The feature to look at first on this target is an arginine in a loop, with a tryptophan and an aspartate close by. It offers positive charge, hydrogen-bonding groups and a long chain to pack against, so much of a binder's surface can be organised around it. The target is a bacterial VOC family protein, from a fold family that includes many metal-dependent enzymes. The binder is an 86-residue minibinder.

Target sequence: MTHELDRVNHLAIPVSDIAKAVEWYAARFRCDVVYQDETWAMVRFENLKIAFVLPKQHAGHVAFEVDDLEAFGEVKTHRDGVRYVYLDDPFGNTVEVVPKE

Starting binder sequence: SSLEELERKVERIFDRLGGSPQRREAALNLIREYREARAKGEGAVTIEEDGHTQTFRDEEQLKKFIAYIAGGYDPEFRDLLYRALQ

In silico complex, binder last:
Amino acid sequence: MTHELDRVNHLAIPVSDIAKAVEWYAARFRCDVVYQDETWAMVRFENLKIAFVLPKQHAGHVAFEVDDLEAFGEVKTHRDGVRYVYLDDPFGNTVEVVPKE
Amino acid sequence: SSLEELERKVERIFDRLGGSPQRREAALNLIREYREARAKGEGAVTIEEDGHTQTFRDEEQLKKFIAYIAGGYDPEFRDLLYRALQ
């Protein structure tokens, strides 16, 4: 309890076809399809979630849970009500921070 | 209208859940945006956020997303909420 690691909340994976990606993963792994439409999907696993996104709309990213979003930058709110900050790491990868669940 | 009824159902659901104010506001804002688009005669509503777009082609897709907002990651609870929005 005196030492805790931060949690990864989700990965966003660019895919060319949302429905085919969901089908491929759900056929091979035990998971819950949390949400799906033509432009994105979210699938929940035991320890994290995977979002499938279209590459032309969204870069892939990793999201971490943090206590203080304002410390990382301008806080915005996704259309599903989740607060977030997007960052770029020094290598050009997109990182997201979100509140703990 | 059916959208006004949906809005009241969503308000009642969040009143009982006692959940995140941000999720409540997100759900209600979506209904408002959808109503405005339909009043302009649009067949689908596309919402943009930081270059990401999401399209709602009918009320069923809207209700499905609202059930996700309200129920989170529990599939049985999401199904229950979706049925309650019918």

That arginine is R79 of the target, and its neighbours are W40 and D80. In the starting model, the binder's E49 forms a salt bridge with R79, its Q54 hydrogen-bonds to Y35, D37, W40 and R79, and its F65 and Y68 pack around Y35, W40 and D80. Further out, binder D50 pairs with target K76, and binder Y73 sits against V34, R44, K49 and E101.

Nothing here comes from the lab: the structures are predictions, and each effect is called by how well a structure prediction model rates the interface. Each trial is compared with the incumbent, the best design up to that point.

**Trial 1: I47V**

I47V trims a side chain on the binder's first strand, and the modelled interaction is essentially unchanged, so the incumbent stays. Neither I47 nor V47 holds a steady contact with the target. Nearby, binder E49 now packs on target R79, and binder R78 gains a salt bridge with target D32. The likely reason for the flat result is that one small greasy residue replaces another away from direct contact.

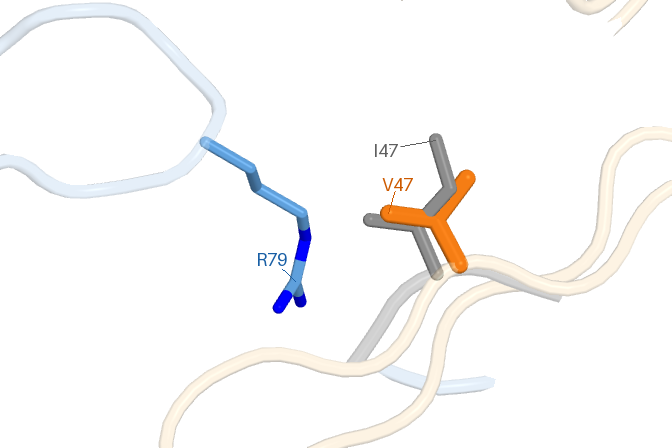
Close-up of I47V, with the old side chain in gray, the new one in orange and target residue R79 in blue. In every panel, a dashed line is a polar contact in that particular model; the text follows the consensus of the predictions, so the two can differ.

**Trial 2: D50E with Q54H**

Changing D50 to E and Q54 to H together makes the modelled interaction weaker, and neither change is kept. In the incumbent, loop residue D50 has a salt bridge with target K76 and a hydrogen bond to Y84, while Q54 on strand 2 bonds to Y35, D37, W40 and R79. The model gives no trustworthy placement for the new pair. E50 keeps the negative charge but is longer, and H54 replaces an amide with a ring; which of them does the harm can't be separated.

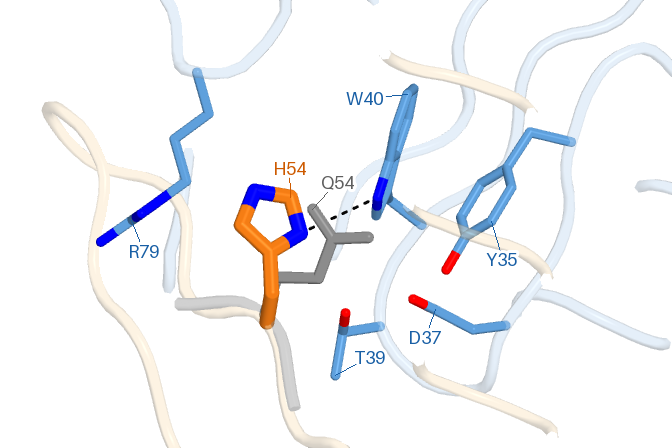
Close-up of Q54H near target residues Y35, D37, T39, W40 and R79.

**Trial 3: F56R with F65K**

The pair F56R and F65K is computed to be unfavorable, so the incumbent is retained. F56, on strand 2, has no steady target contact, but F65 on helix 3 packs on target Y35, W40, R79 and D80. The variant's own contacts can't be read reliably. A plausible reading is that K65 gives up an aromatic surface and brings positive charge near R79, though R56 changes at the same time and may share the blame.

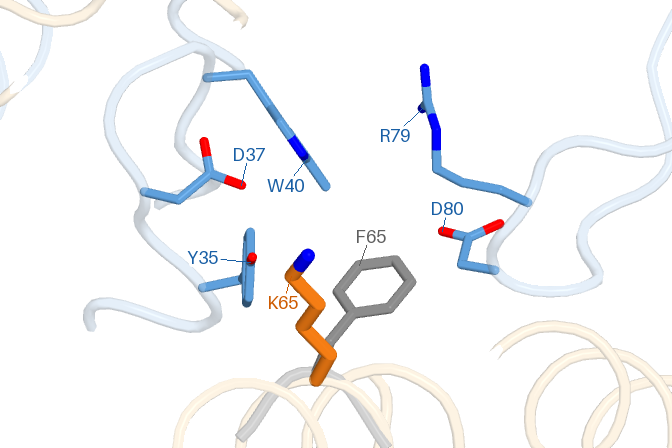
Close-up of F65K, laid onto the earlier design's pose, with target residues Y35, D37, W40, R79 and D80.

**Trial 4: Q54R**

With Q54R as the only change, the modelled interaction gets weaker, and Q54 remains. This strand 2 glutamine is neutral and bonds to target Y35, D37, W40 and R79, also packing on R79. No dependable pose comes back for R54, so its new contacts are unknown. The probable problem is charge: a second arginine beside R79 invites repulsion, even with D37 nearby.

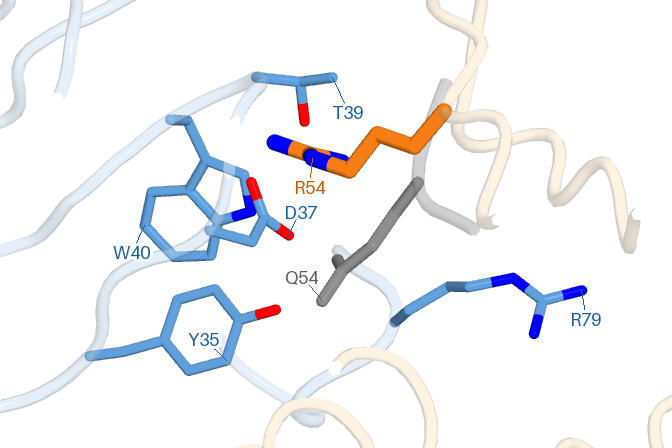
Close-up of Q54R, with target residues Y35, D37, T39, W40 and R79.

**Trial 5: F77L**

F77L, on helix 4, is computed to be strongly favorable and becomes part of the new incumbent. Neither F77 nor L77 steadily touches the target. The one recorded gain is a salt bridge between binder R78 and target D32, but the same bridge appeared with I47V without any benefit. The contacts therefore don't explain the size of this effect; a better fit within the binder is possible but not shown.

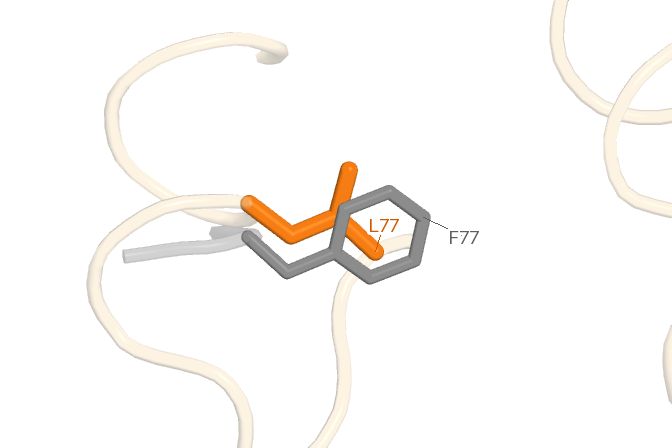
Close-up of F77L, where no target residue is close enough to be drawn.

**Trial 6: L30V with I47L**

Together, L30V on helix 2 and I47L on strand 1 make the modelled interaction stronger, and both are carried forward alongside L77. L30 only comes near target R79, whereas V30 packs on it. I47 had no steady contact; L47 packs on R79, and its backbone hydrogen-bonds there too. Binder E48 also gains a backbone bond to R79, while Q54 shifts its packing from R79 to W40. The inference is that greasy side chains suit the long carbon chain of R79, with credit shared between the two changes.

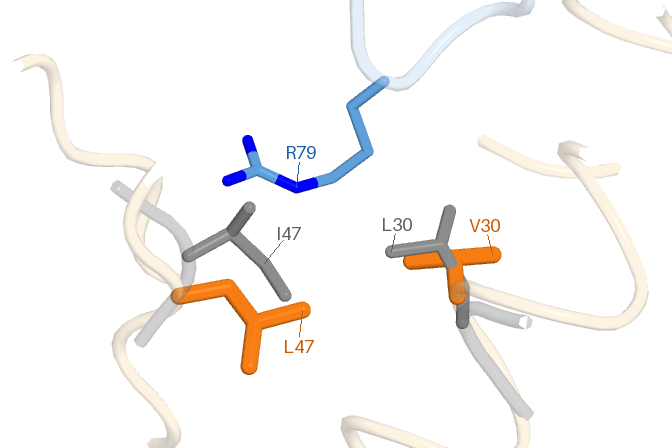
Close-up of I47L and L30V, with target residue R79.

**Trial 7: Y68L**

Y68L is computed to be highly unfavorable, so the tyrosine stays. Y68, on helix 3, packs on target V34, Y35, W40 and D80 and also hydrogen-bonds to D80. The model can't settle on a pose for the leucine version. Leucine is greasy but has neither an aromatic ring nor a hydroxyl, so it probably can't replace both halves of what tyrosine does here.

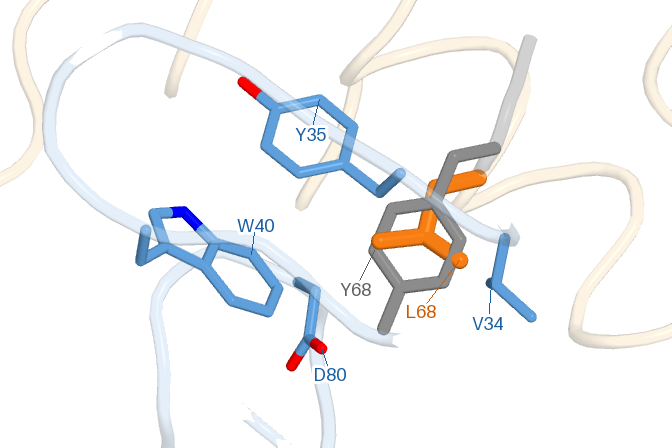
Close-up of Y68L, with target residues V34, Y35, W40 and D80.

**Trial 8: E33Q**

Swapping E33 for Q on helix 2 leaves the modelled interaction about level, and the incumbent keeps E33. The glutamate lies near target R79 without a steady contact, and Q33 has none either. Around it, Q54 regains packing on R79, while E48 loses its backbone bond to R79 and E49 its bond to H78. Losing a charge that wasn't firmly engaged may simply cost little.

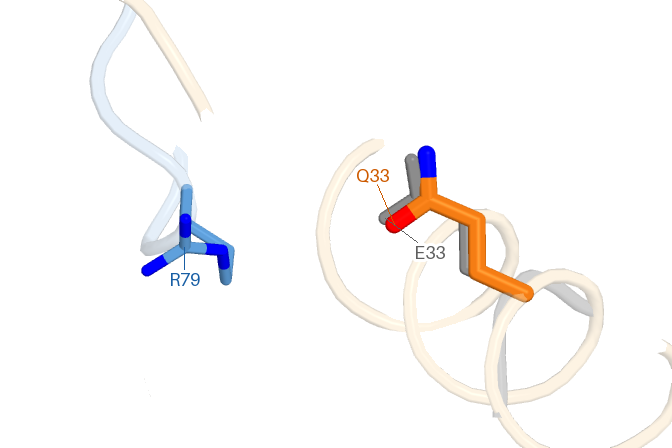
Close-up of E33Q, with target residue R79.

**Trial 9: R23Q with I69A**

For R23Q plus I69A, the modelled interaction gets much weaker, and both changes are dropped. R23 on helix 2 only skirts target D80 and V82, and Q23 makes no steady contact. I69 on helix 3 packs on D80, and A69 still does, with less side chain. Elsewhere, A26 no longer packs on D80 and E49 no longer packs on R79. Lost bulk at 69 is a reasonable suspect, but the pair doesn't isolate it.

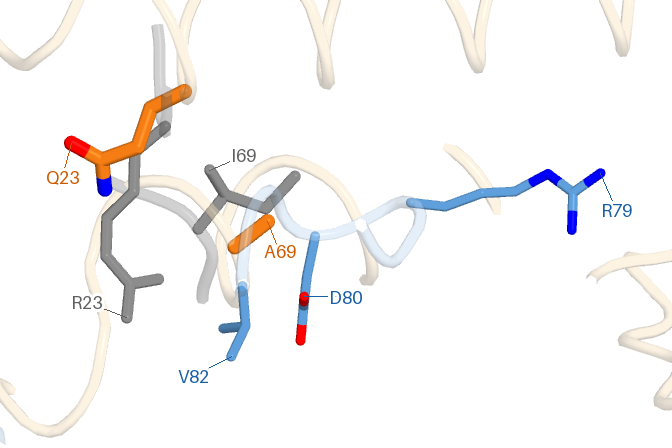
Close-up of I69A and R23Q, with target residues R79, D80 and V82.

**Trial 10: Q54F with G72A**

Combining Q54F with G72A is computed to be strongly unfavorable, and the incumbent holds. F54 packs on target W40 and R79 but gives up Q54's hydrogen bonds to Y35, D37 and R79. In the loop, G72 and A72 alike only come near V34. Binder Q61 also loses its bonds to Y35 and the backbone of Q36. Ring packing probably doesn't repay the lost polar contacts, though the G72A part remains untested by itself.

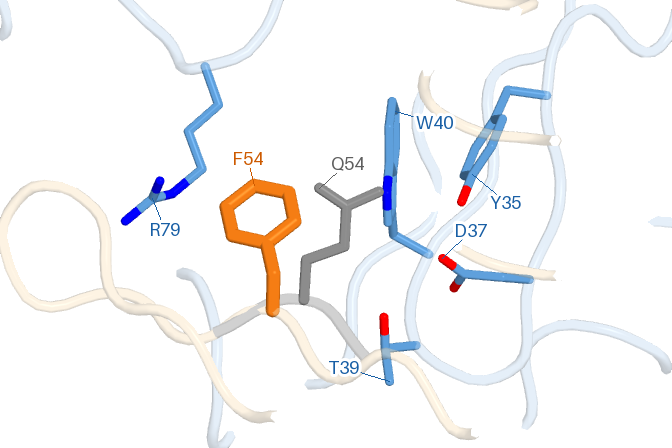
Close-up of Q54F, with target residues Y35, D37, T39, W40 and R79.

**Trial 11: Y68L with Y73R**

Making Y68L and Y73R together leaves the modelled interaction far weaker, so both tyrosines stay. Y68 has the contacts described in trial 7. Y73, in a loop, packs on target V34, R44, K49 and E101, and its backbone bonds to R44. There is no reliable pose for the variant. Y68L is already very costly alone, so the share due to R73 is unknown, although more positive charge beside R44 and K49 looks unhelpful.

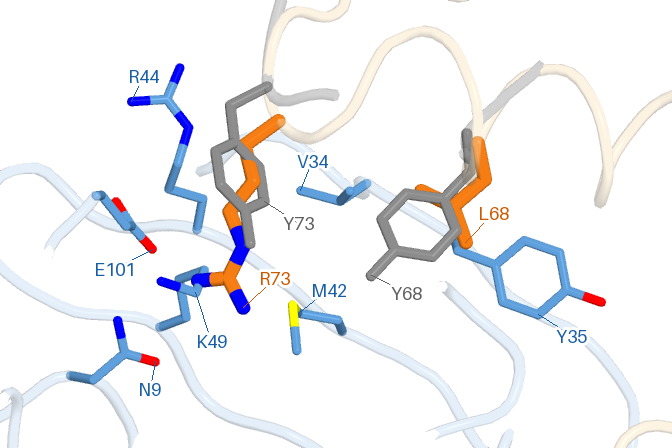
Close-up of Y73R and Y68L, laid onto the earlier design's pose, with target residues N9, V34, Y35, M42, R44, K49 and E101.

**Trial 12: V30Q**

V30Q is computed to be unfavorable, and V30 is kept. The contacts alone would suggest otherwise: Q30 still packs on target R79 and adds hydrogen bonds to its side chain and backbone, while Q54 regains a bond to W40 and packing on R79. So the recorded contacts don't explain the loss. One possibility is the cost of putting a polar chain where a small greasy one sat.

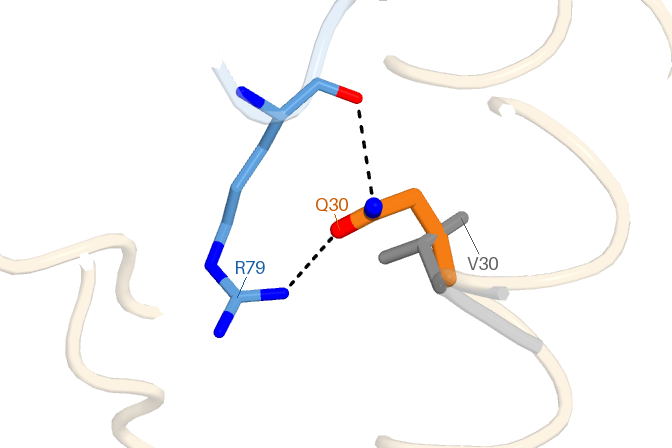
Close-up of V30Q, with target residue R79.

**Trial 13: H52K with F56Y**

With H52K and F56Y in place, both on strand 2, the modelled interaction drops sharply, and the incumbent is unchanged. H52 hydrogen-bonds to the backbone of target Q57 and to H58, which it also packs on. K52 packs on both residues but loses those bonds. F56 only grazes Y35, and Y56 only grazes Y35 and R79. The lost bonds at 52 may matter, but the two changes can't be told apart.

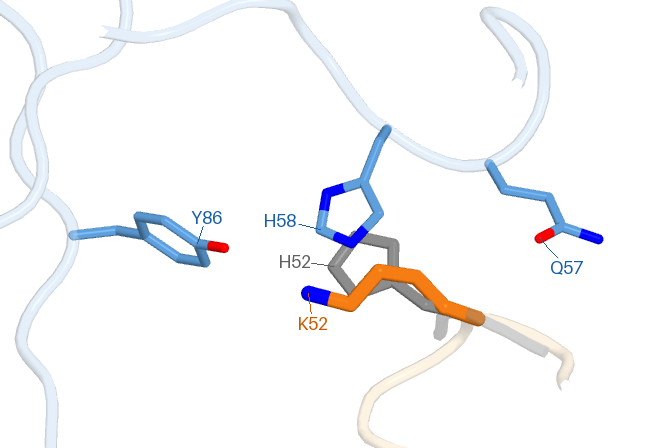
Close-up of H52K, with target residues Q57, H58 and Y86.

**Trial 14: P75Y**

P75Y is computed to be very unfavorable, so the proline remains. P75, on helix 4, packs on target D32; Y75 merely comes close to it. One lost contact seems small for such a large drop, so the contacts explain it only in part. The much larger side chain may fit poorly in this spot.

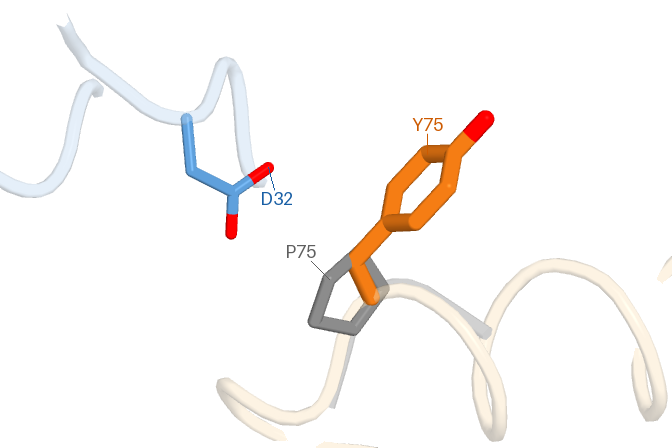
Close-up of P75Y, with target residue D32.

**Trial 15: L47F with Y68L**

L47F joined to Y68L makes the modelled interaction far weaker, and neither enters the incumbent. L47 packs on target R79 and bonds to it through its backbone; Y68 holds V34, Y35, W40 and D80. The model offers no usable pose for either new residue. Since Y68L alone already brings a large loss, this trial says almost nothing about phenylalanine at 47.

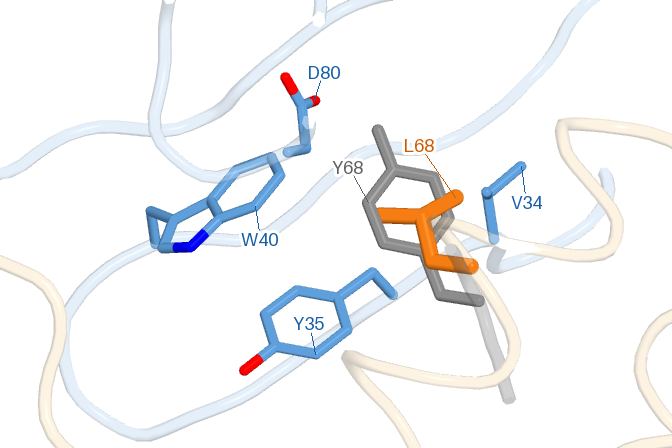
Close-up of Y68L, with target residues V34, Y35, W40 and D80.

**Trial 16: Q61E with Y73W**

The combination of Q61E and Y73W is computed to be strongly unfavorable, and the incumbent survives. W73 keeps Y73's contacts and adds packing on target M42 and a hydrogen bond to E101. On helix 3, however, Q61 bonds to Y35 and the backbone of Q36 and packs on D37, while E61 holds none of these steadily. A negative charge near D37 is the likelier fault, but the tryptophan isn't cleared.

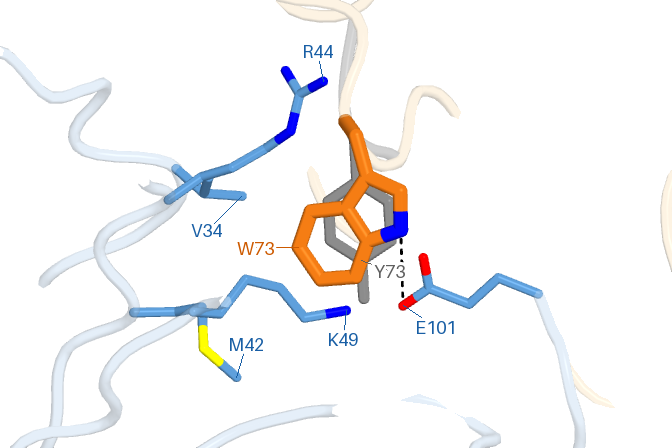
Close-up of Y73W, with target residues V34, M42, R44, K49 and E101.

**Trial 17: D50Q with Q54H**

D50Q together with Q54H sends the modelled interaction sharply down, so D50 and Q54 stay. D50 packs on target K76, forms a salt bridge with it and bonds to Y84; Q54 bonds to Y35, D37 and R79 and packs on W40. The variant's pose is too uncertain to read. Q50 has no charge to offer K76, which probably hurts, but H54 is again part of the package.

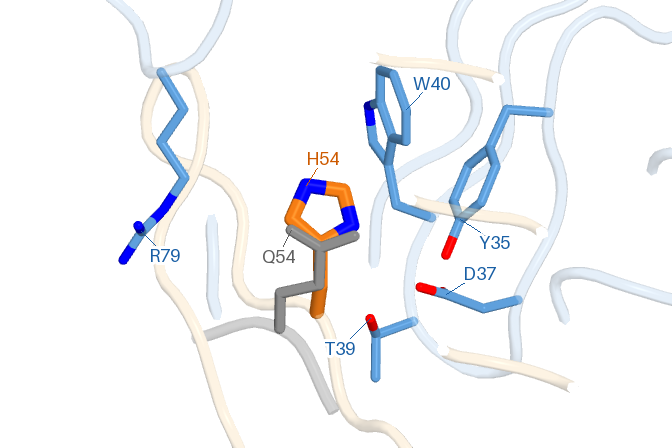
Close-up of Q54H, with target residues Y35, D37, T39, W40 and R79.

**Trial 18: Q54N**

Q54N makes the modelled interaction stronger, and N54 joins L77, V30 and L47 in the new incumbent. The shorter side chain keeps hydrogen bonds to target D37 and R79 while giving up the bond to Y35 and the packing on W40. Binder H52 moves from Q57 and H58 to pack on W40 and H78, and D50 adds packing on Y86. It seems that a compact, neutral amide preserves the key polar contacts and lets its neighbours settle well.

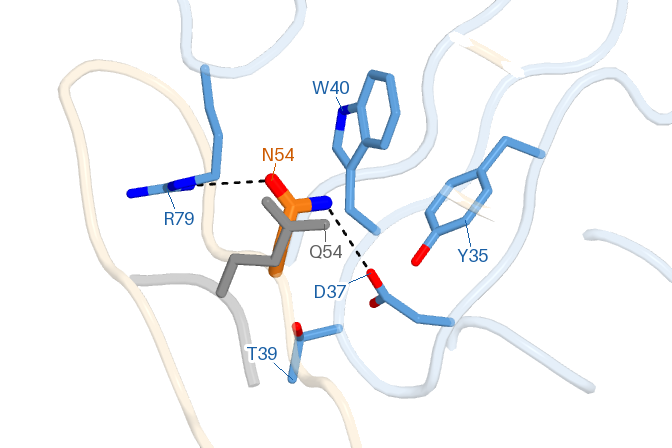
Close-up of Q54N, with target residues Y35, D37, T39, W40 and R79.

**Trial 19: Q61D**

Q61D, made alone, is computed to be highly unfavorable, and Q61 stays. The glutamine's bonds to target Y35 and the Q36 backbone disappear, as does its packing on D37; D61 only approaches Y35. Binder Y73 gains a bond to E101, but L47 loses its backbone bond to R79. As with Q61E, an acid near D37 probably meets repulsion, and here no second change clouds the result.

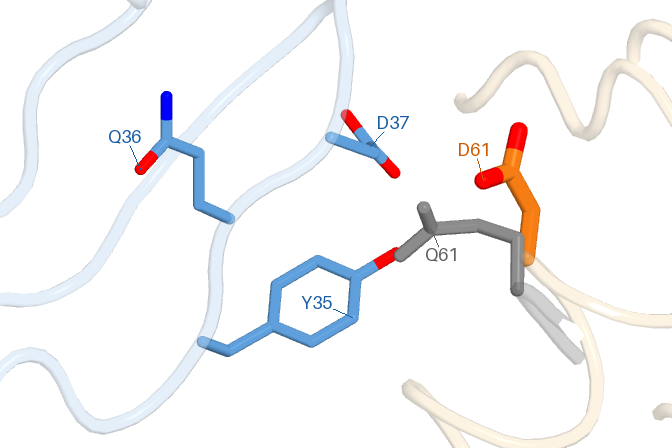
Close-up of Q61D, with target residues Y35, Q36 and D37.

**What this target wants from a binder**

The best design overall is the one from trial 18, carrying F77L, L30V, I47L and Q54N. Its modelled interaction is far stronger than the starting design's.

Final binder sequence: SSLEELERKVERIFDRLGGSPQRREAALNVIREYREARAKGEGAVTLEEDGHTNTFRDEEQLKKFIAYIAGGYDPELRDLLYRALQ

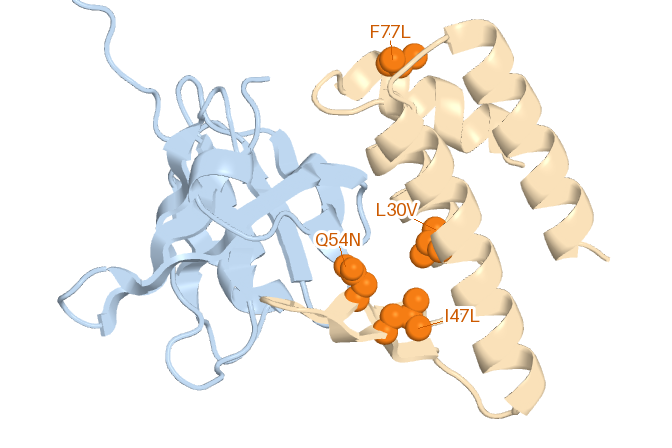
The whole final complex, with the target in pale blue, the binder in pale orange and the side chains that differ from the start as orange spheres.

The predictions favor surrounding target R79 with mixed chemistry. Binder E49 and E33 offer it negative charge, V30 and L47 pack on it, and N54 hydrogen-bonds to it. At 54, a small neutral amide does best; arginine alone is unfavorable, and phenylalanine and histidine fail only in company with other changes. At 30, valine is preferred to glutamine despite the latter's extra bonds, so counting contacts isn't enough.

Beside R79, keep an aromatic residue with a hydroxyl at 68, facing V34, Y35, W40 and D80; leucine is the only replacement tried, and it fails alone. Keep a neutral amide at 61, since acids near target D37 fare badly. Aromatic F65 and bulky I69 also look worth keeping, but their replacements were tested only in pairs.

At the edges, an acid at 50 suits target K76, with aspartate the safest choice, though its alternatives always came with Q54H. Tyrosine at 73 suits the V34, R44, K49 and E101 patch, but neither arginine nor tryptophan there was tested alone. Proline at 75 is clearly preferred to tyrosine. Finally, leucine at 77 helps greatly without touching the target, a reminder that residues outside the interface can matter for reasons the contacts don't reveal.